Scientist: The target is a bacterial UDP-N-acetylglucosamine kinase, represented by this sequence: MSPNVYIVAGPNGAGKTTFAREFLPNYVKCLEFANADLIAEGISPFSPEQAAIRAGRLMIEQIHLLANRSSDFGFETTLAGKSYVRLLADLKSKDYRIYLYFL

The starting nanobody, numbered sequentially along its chain, is: QVQLQESGGGLVAAGGSLRLSCAASGNTFNIFANGWYRQAPGKERELVASILMDGETDYADSVKGRFTISRDNAKNTVYLAMASLKPEDTAVYYCAAFALKWLSPNSNISELEIYWGQGTQVTVSS

Predicted structure:
């Protein structure tokens, strides 16, 4: 049975985090969620710019850890930049079904 | 419903060049990216180049500077120009299309699908 990943896509400020917190646990029973902004809040409120950079790296590491376990999980993204195609390709190579929710 | 057909493979000496083509037909309107993968004997298929509909490209480190992906939207054709070929580039090359399959009309929810060509052999002799 293929694992699932749920990607909440949209521009910043579109309500992605609110949607993910309410939708994923309540409707698709997915409790694993990677979010760079939540990671940054946990790292340091003293240097938000540096925390955001480190949180982005930690979020990518978290996604790979979850994918290596074949766990269902979700994350949010703007789908900006060229590198997300490689991430999608990596997830597909691990037999993930990939769902995108556009806001 | 997308059909992809590769061409342009063959035997080439090390240091040589080849240009692969991938013609797409069918319902291509949901394609948002194209890619070229390769699979050497005994290895997993790997993504070597990708191109977004806006023209932005990305490459595997092993082919950067030697391979160029491009697309002709009028012909629905994606290309891979390969230069400075090495024996380790020997593989079957597959064209791929990354498409969104909308789960219902008027929904904001889609599933990612990858469509594949049949593959074209590239053999680089030393």
């Amino acid at each position: 049975m293929s694992p699932n990943v749920y990607i909440v896509a949209g521009p910043n400020g579109a309500g992605k985090t609110t949607f993910a917190r309410e939708f994923l646990p309540n409707y698709v029973k997915c409790l694993e969620f990677a979010n760079a902004d939540l990671i940054a809040e946990g790292i340091s409120p003293f240097s938000p710019e540096q925390a955001a950079i480190r949180a982005g790296r930690l979020m990518i590491e978290q996604i790979h850890l979850l994918a290596n376990r074949s766990s269902d999980f979700g994350f949010e993204t703007t789908l900006a930049g060229k590198s997300y195609v490689r991430l999608l390709a990596d997830l597909k190579s691990k037999d993930y079904r990939i769902y995108l929710y556009f806001l | 419903q997308v059909q992809l057909q590769e061409s342009g493979g063959g035997l080439v000496a090390a240091g040589g060049s080849l240009r692969l083509s991938c013609a797409a037909s069918g319902n291509t309107f949901n394609i948002f990216a194209n890619g070229w993968y390769r699979q050497a004997p005994g290895k997993e298929r790997e993504l070597v180049a990708s191109i977004l509909m806006d023209g932005e490209t990305d490459y595997a480190d092993s082919v950067k500077g030697r391979f160029t992906i491009s697309r002709d939207n009028a012909k629905n054709t994606v290309y891979l120009a390969m230069a400075s070929l090495k024996p380790e580039d020997t593989a079957v090359y597959y064209c791929a299309a990354f498409a969104l399959k909308w789960l219902s009309p008027n929904s904001n929810i889609s599933e990612l699908e990858i469509y594949w060509g049949q593959g074209t052999q590239v053999t680089v002799s030393s």

Colleague: All the structures and binding outcomes here are computed predictions, and none comes from a laboratory measurement.

Scientist: What happens with Met53 to Arg, in the binder's CDR2?

Colleague: Met53 has no steady contact with the target. The variant ranks lower than the starting design, and no reliable binding arrangement emerges. The substitution adds a positive charge, but the contacts don't explain the loss. The parent sequence stays as it is.

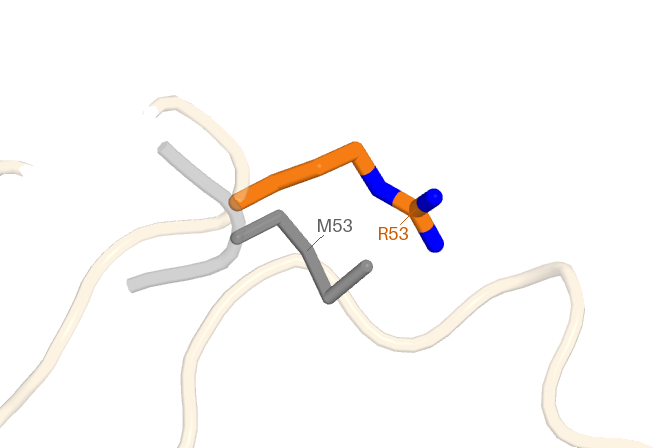
Met53 to Arg, with no target residue near enough to draw; close-ups show old side chains in gray, new ones in orange and target residues in blue. Here and below, any dashes link polar atoms that lie close in one sampled model; only those that persist from model to model count as bonds in the text.

Scientist: How about Trp102 to Tyr together with Glu111 to Asp, both in CDR3?

Colleague: The binder's Trp102 rests against the target's Phe102, while Glu111 forms a salt bridge with the target's Arg97 and touches its Tyr99. Predicted binding is reduced, and the variant's placement is uncertain. Tyrosine offers a smaller ring surface and aspartate a shorter reach, so either could be responsible.

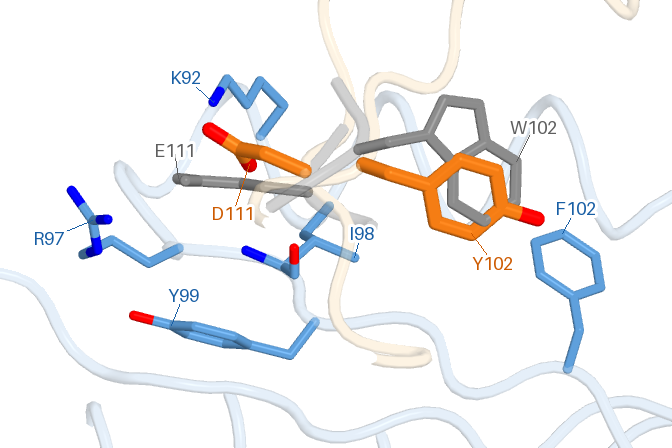
Trp102 to Tyr and Glu111 to Asp, with target residues Arg97, Tyr99 and Phe102.

Scientist: And Asn108 to Trp, in the same loop?

Colleague: Asn108 lies against the target's Phe102 and hydrogen bonds to its backbone, using both its own backbone and its side chain. The substitution is computed to be unfavorable, with no dependable model of the complex. Tryptophan probably cannot reproduce the hydrogen bond of that small amide.

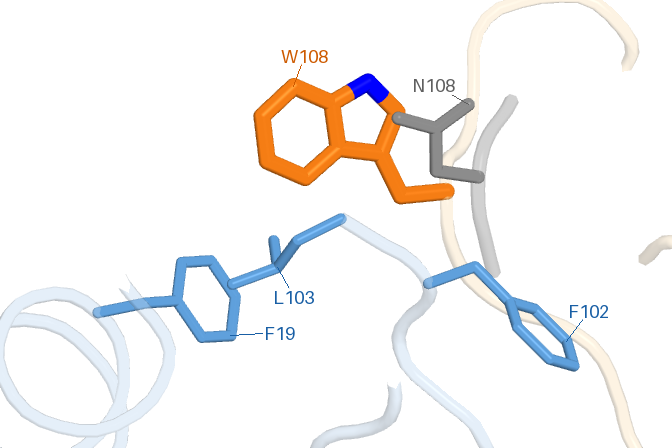
Asn108 to Trp, with target residues Phe19, Phe102 and Leu103.

Scientist: What about Asn108 to Gln, combined with Leu112 to Ala?

Colleague: Asn108 has those same bonds to the target's Phe102. Leu112, also in CDR3, touches the target's Leu88 and Ile98 and shares a backbone hydrogen bond with Ile98. This pair is predicted to weaken binding, and the new contacts can't be established. Glutamine may hold the amide too far out, and alanine gives up most of a hydrophobic side chain, but the effects can't be separated.

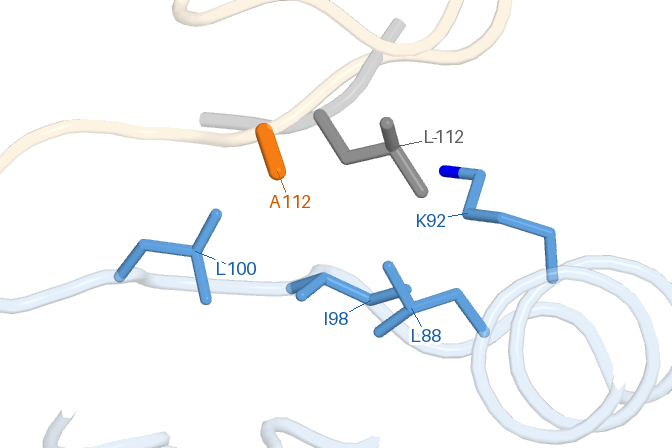
Leu112 to Ala, with target residues Leu88, Lys92, Ile98 and Leu100.

Scientist: What does Ser110 to Thr do?

Colleague: Ser110, in CDR3, makes a backbone hydrogen bond with Leu100 on a target strand. The variant ranks lower and has no trustworthy placement. Threonine adds only a methyl group, which suggests there is little room where the two backbones meet.

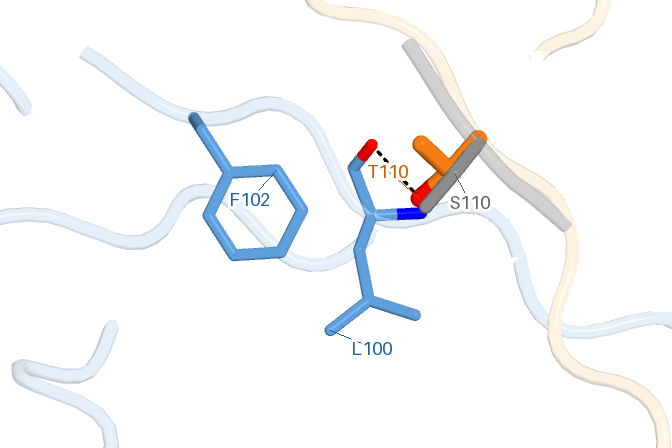
Ser110 to Thr, with target residues Leu100 and Phe102.

Scientist: And Ser110 to Glu?

Colleague: The starting point is the same serine, bonded to the backbone of the target's Leu100. Predicted binding is reduced, and the complex is again poorly defined. A longer, charged side chain probably fits badly beside the target's hydrophobic Leu100 and Phe102. The parent sequence is still the starting design.

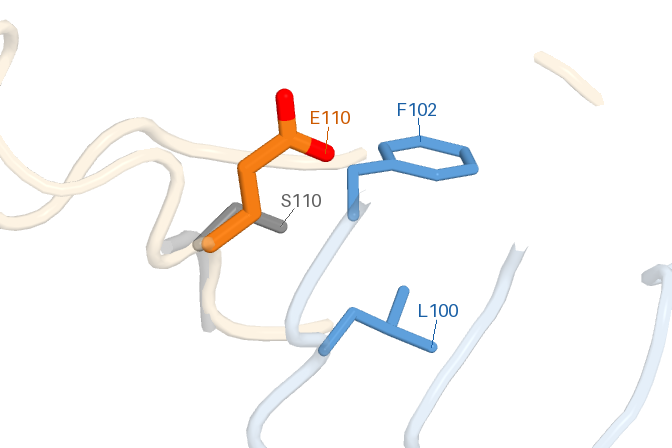
Ser110 to Glu, with target residues Leu100 and Phe102.

Scientist: How does Ile109 to Val fare alongside Glu113 to Lys?

Colleague: Both are in CDR3, where Ile109 leans on the target's Tyr101 and Glu113 has no lasting target contact. Predicted binding is improved, and both substitutions enter the parent sequence. Val109 keeps the Tyr101 contact, Lys113 finds no steady partner, and the binder's Leu112 now reaches the target's Lys92. The smaller side chain or the charge reversal might help the loop settle, but neither can be credited alone.

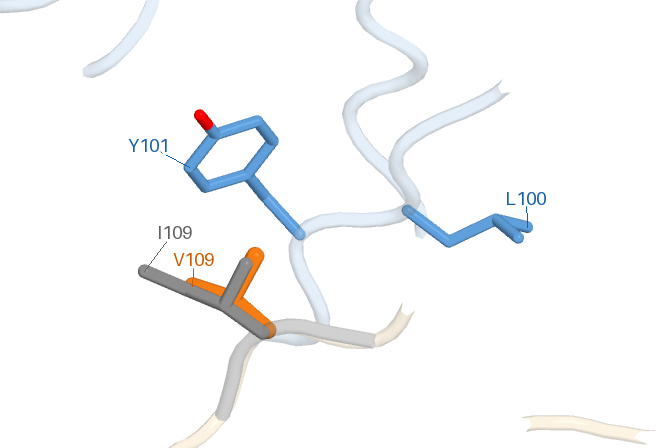
Ile109 to Val, with target residues Leu100 and Tyr101.

Scientist: What comes of Glu111 to Ala with Leu112 to Pro?

Colleague: Glu111 pairs with the target's Arg97 and touches its Tyr99. Leu112 contacts the target's Lys92 and Ile98, with a backbone bond to the latter. The variant ranks far lower, without a credible bound arrangement. Alanine cannot form the salt bridge, and proline lacks the backbone NH used in strand pairing, so two neighboring anchors are probably lost together.

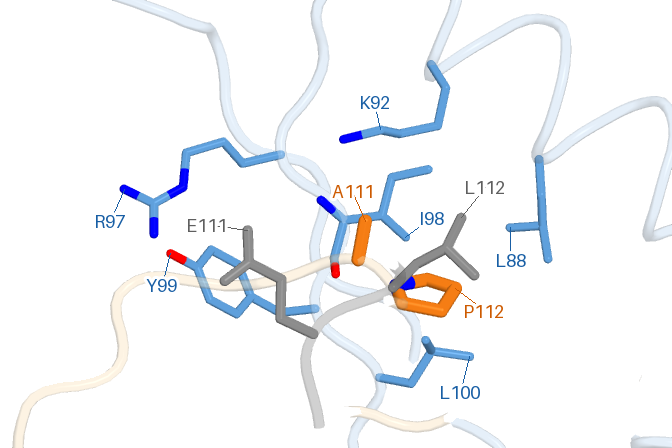
Leu112 to Pro and Glu111 to Ala, overlaid on the parent's pose, with target residues Leu88, Lys92, Arg97, Ile98 and Tyr99.

Scientist: And Ser50 to Glu with Val109 to Tyr?

Colleague: Ser50, in CDR2, sits against Val85 on a target helix, and Val109 against the target's Tyr101. The combination is computed to be strongly unfavorable, and where the binder would sit is unclear. Glutamate may put a charge against a nonpolar surface, or tyrosine may crowd the strand.

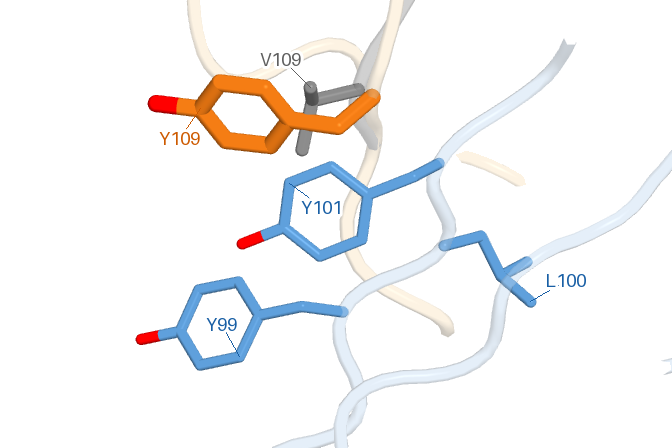
Val109 to Tyr, with target residues Tyr99, Leu100 and Tyr101.

Scientist: What about the binder's Leu103 to Phe?

Colleague: This CDR3 leucine lies on the target's Tyr99. Predicted binding is greatly reduced, with no reliable structure to inspect. Two aromatic rings can stack well, but here the larger, more rigid side chain may not fit where leucine does.

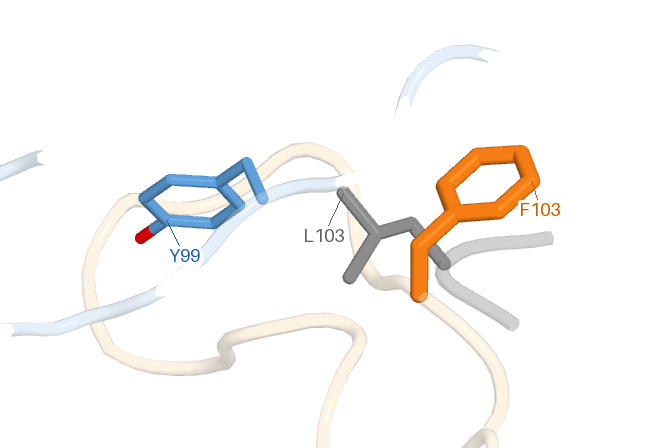
Binder Leu103 to Phe, overlaid on the parent's pose, with the target's Tyr99.

Scientist: How does Phe32 to Trp with Glu111 to Thr turn out?

Colleague: Phe32, in CDR1, touches Tyr84 and Leu88 on the target helix, and Glu111 still engages the target's Arg97 and Tyr99. These substitutions are predicted to weaken binding sharply and leave the docking uncertain. Tryptophan may be too large, and threonine cannot keep the salt bridge. All three replacements of Glu111 so far occur in lower-ranking variants, though always beside another change.

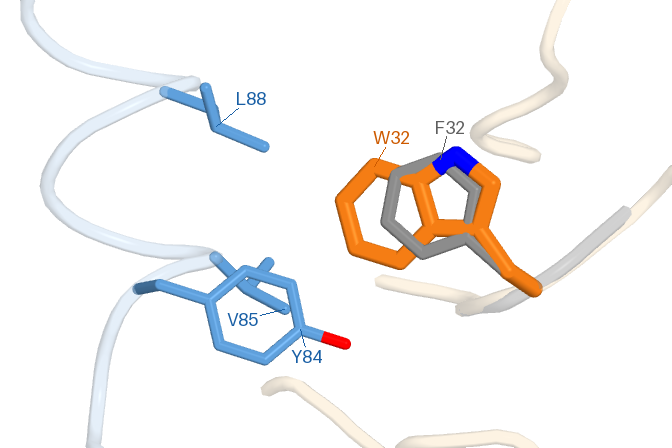
Phe32 to Trp, overlaid on the parent's pose, with target residues Tyr84, Val85 and Leu88.

Scientist: What if Phe98 to Leu is paired with Leu112 to Phe?

Colleague: The binder's Phe98, in CDR3, covers the target's Val85 and Ala89, while Leu112 holds the target's Lys92 and Ile98. The variant ranks lower. It is modelled on a different surface, with Leu98 against the target's Gly42, Ile43 and Phe46, and Phe112 against its Leu38, Ile39 and Gly42. The original site seems to depend on side-chain shape as well as hydrophobicity. The parent sequence still carries only Val109 and Lys113 as changes.

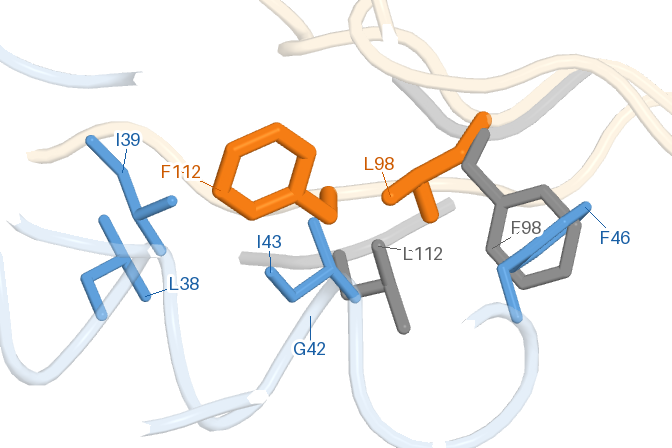
Leu112 to Phe and Phe98 to Leu, with the parent overlaid on the variant's pose, beside target residues Leu38, Ile39, Gly42, Ile43 and Phe46.

Scientist: What does Leu52 to Thr do in CDR2?

Colleague: Leu52 contacts the target's Tyr84 and Val85. The substitution is computed to be favorable and is carried forward. Thr52 retains only the Tyr84 contact, while the binder's Ala33 now meets Val85. A shorter side chain may let the helix nestle closer to CDR1.

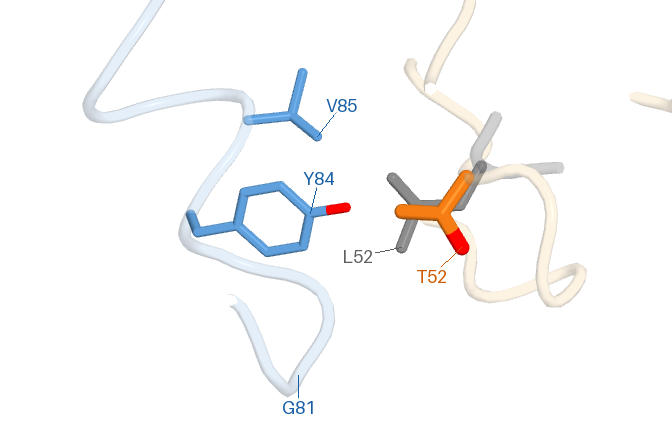
Leu52 to Thr, with target residues Gly81, Tyr84 and Val85.

Scientist: And Ser110 to Ala?

Colleague: Ser110 still makes its backbone bond with the target's Leu100. This variant ranks higher and becomes the parent sequence. Ala110 preserves the bond, and the binder's Leu112 regains its early contact with the target's Leu88. Taken with the threonine and glutamate results, this suggests that the site suits a very small side chain and has no need for the hydroxyl.

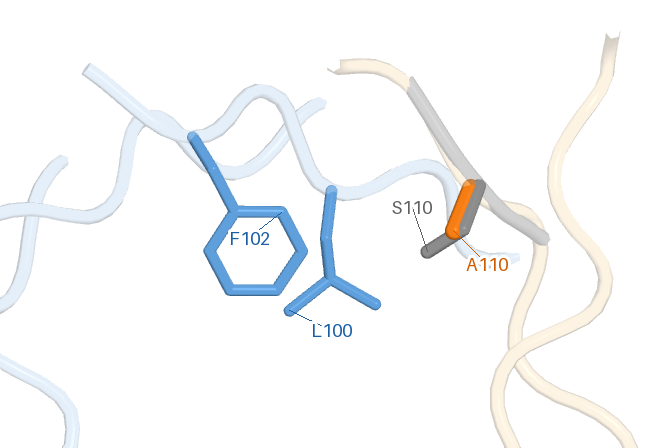
Ser110 to Ala, with target residues Leu100 and Phe102.

Scientist: What happens with Thr52 to Phe plus Ala110 to Pro?

Colleague: Thr52 touches the target's Tyr84, and Ala110 pairs with the backbone of the target's Leu100. Predicted binding is reduced by a wide margin, and no convincing complex forms in the prediction. Phenylalanine adds bulk where trimming has helped, and proline probably disrupts the backbone pairing. Either could account for the drop.

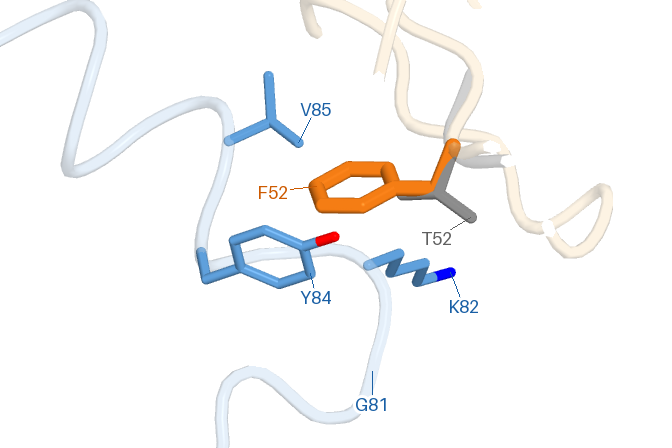
Thr52 to Phe, overlaid on the parent's pose, with target residues Gly81, Lys82, Tyr84 and Val85.

Scientist: How about Phe32 to Leu with Ala99 to Tyr?

Colleague: Phe32 rests on the target's Tyr84 and Leu88, and Ala99, in CDR3, has no steady target contact. The pair is predicted to strengthen binding, and both are kept. Leu32 touches only Tyr84, and the binder's new Tyr99 makes no consistent contact. The binder's Phe98 picks up the target's Leu88, and Leu112 trades the target's Lys92 for its Leu100. A salt bridge from the binder's Asp58 to the target's Arg86 disappears. Better hydrophobic packing may outweigh that loss, though neither substitution is tested alone.

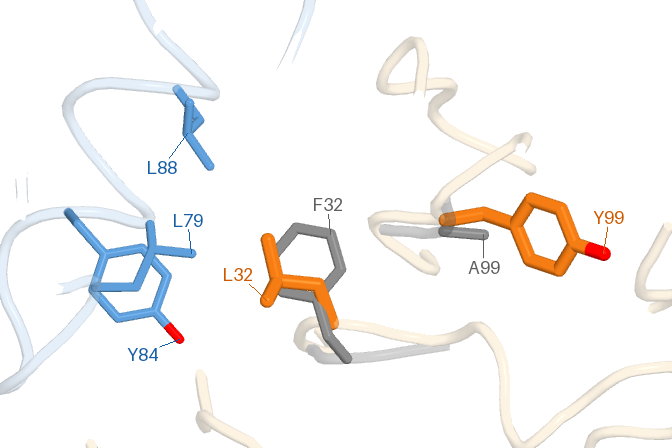
Phe32 to Leu and Ala99 to Tyr, with target residues Leu79, Tyr84 and Leu88.

Scientist: Which design is best overall?

Colleague: That last variant, which combines Phe32 to Leu, Leu52 to Thr, Ala99 to Tyr, Ile109 to Val, Ser110 to Ala and Glu113 to Lys. It ranks far higher than the start, although its predicted interface is only moderately certain. Its sequence is: QVQLQESGGGLVAAGGSLRLSCAASGNTFNILANGWYRQAPGKERELVASITMDGETDYADSVKGRFTISRDNAKNTVYLAMASLKPEDTAVYYCAAFYLKWLSPNSNVAELKIYWGQGTQVTVSS

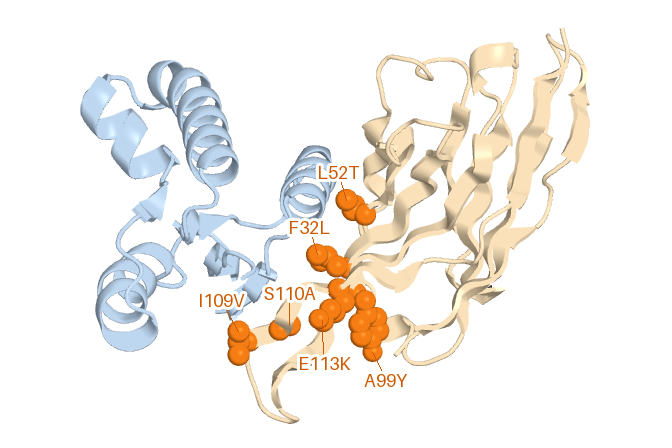
The final complex, with the target in pale blue, the binder in pale orange and side chains that differ from the start as orange spheres.

Scientist: So what does this target want from a binder?

Colleague: The predictions favor a CDR3 that runs along the target's strand, with binder residues 108, 110 and 112 bonded to the backbones of target Phe102, Leu100 and Ile98. The preferred side chains are asparagine at 108, a tiny alanine at 110 and leucine at 112. Between them, a compact Val109 meets the target's Tyr101, and Glu111 supplies a negative charge long enough to reach its Arg97. The binder's Leu103 covers the target's Tyr99, and its Leu100 and Trp102 cover the target's Phe102.

On the helix, the predictions favor the binder's aromatic Phe98 over target Val85, Leu88 and Ala89. Modestly sized Leu32 and Thr52 meet the target's Tyr84, and small Ala33 and Ser50 meet its Val85.

They disfavor arginine at binder position 53 and extra bulk at 103, 108 and 110. Less certainly, since the evidence comes from paired substitutions, they argue against proline in the paired strand, replacing Glu111, charge at 50, and larger rings at 32, 52 or 109.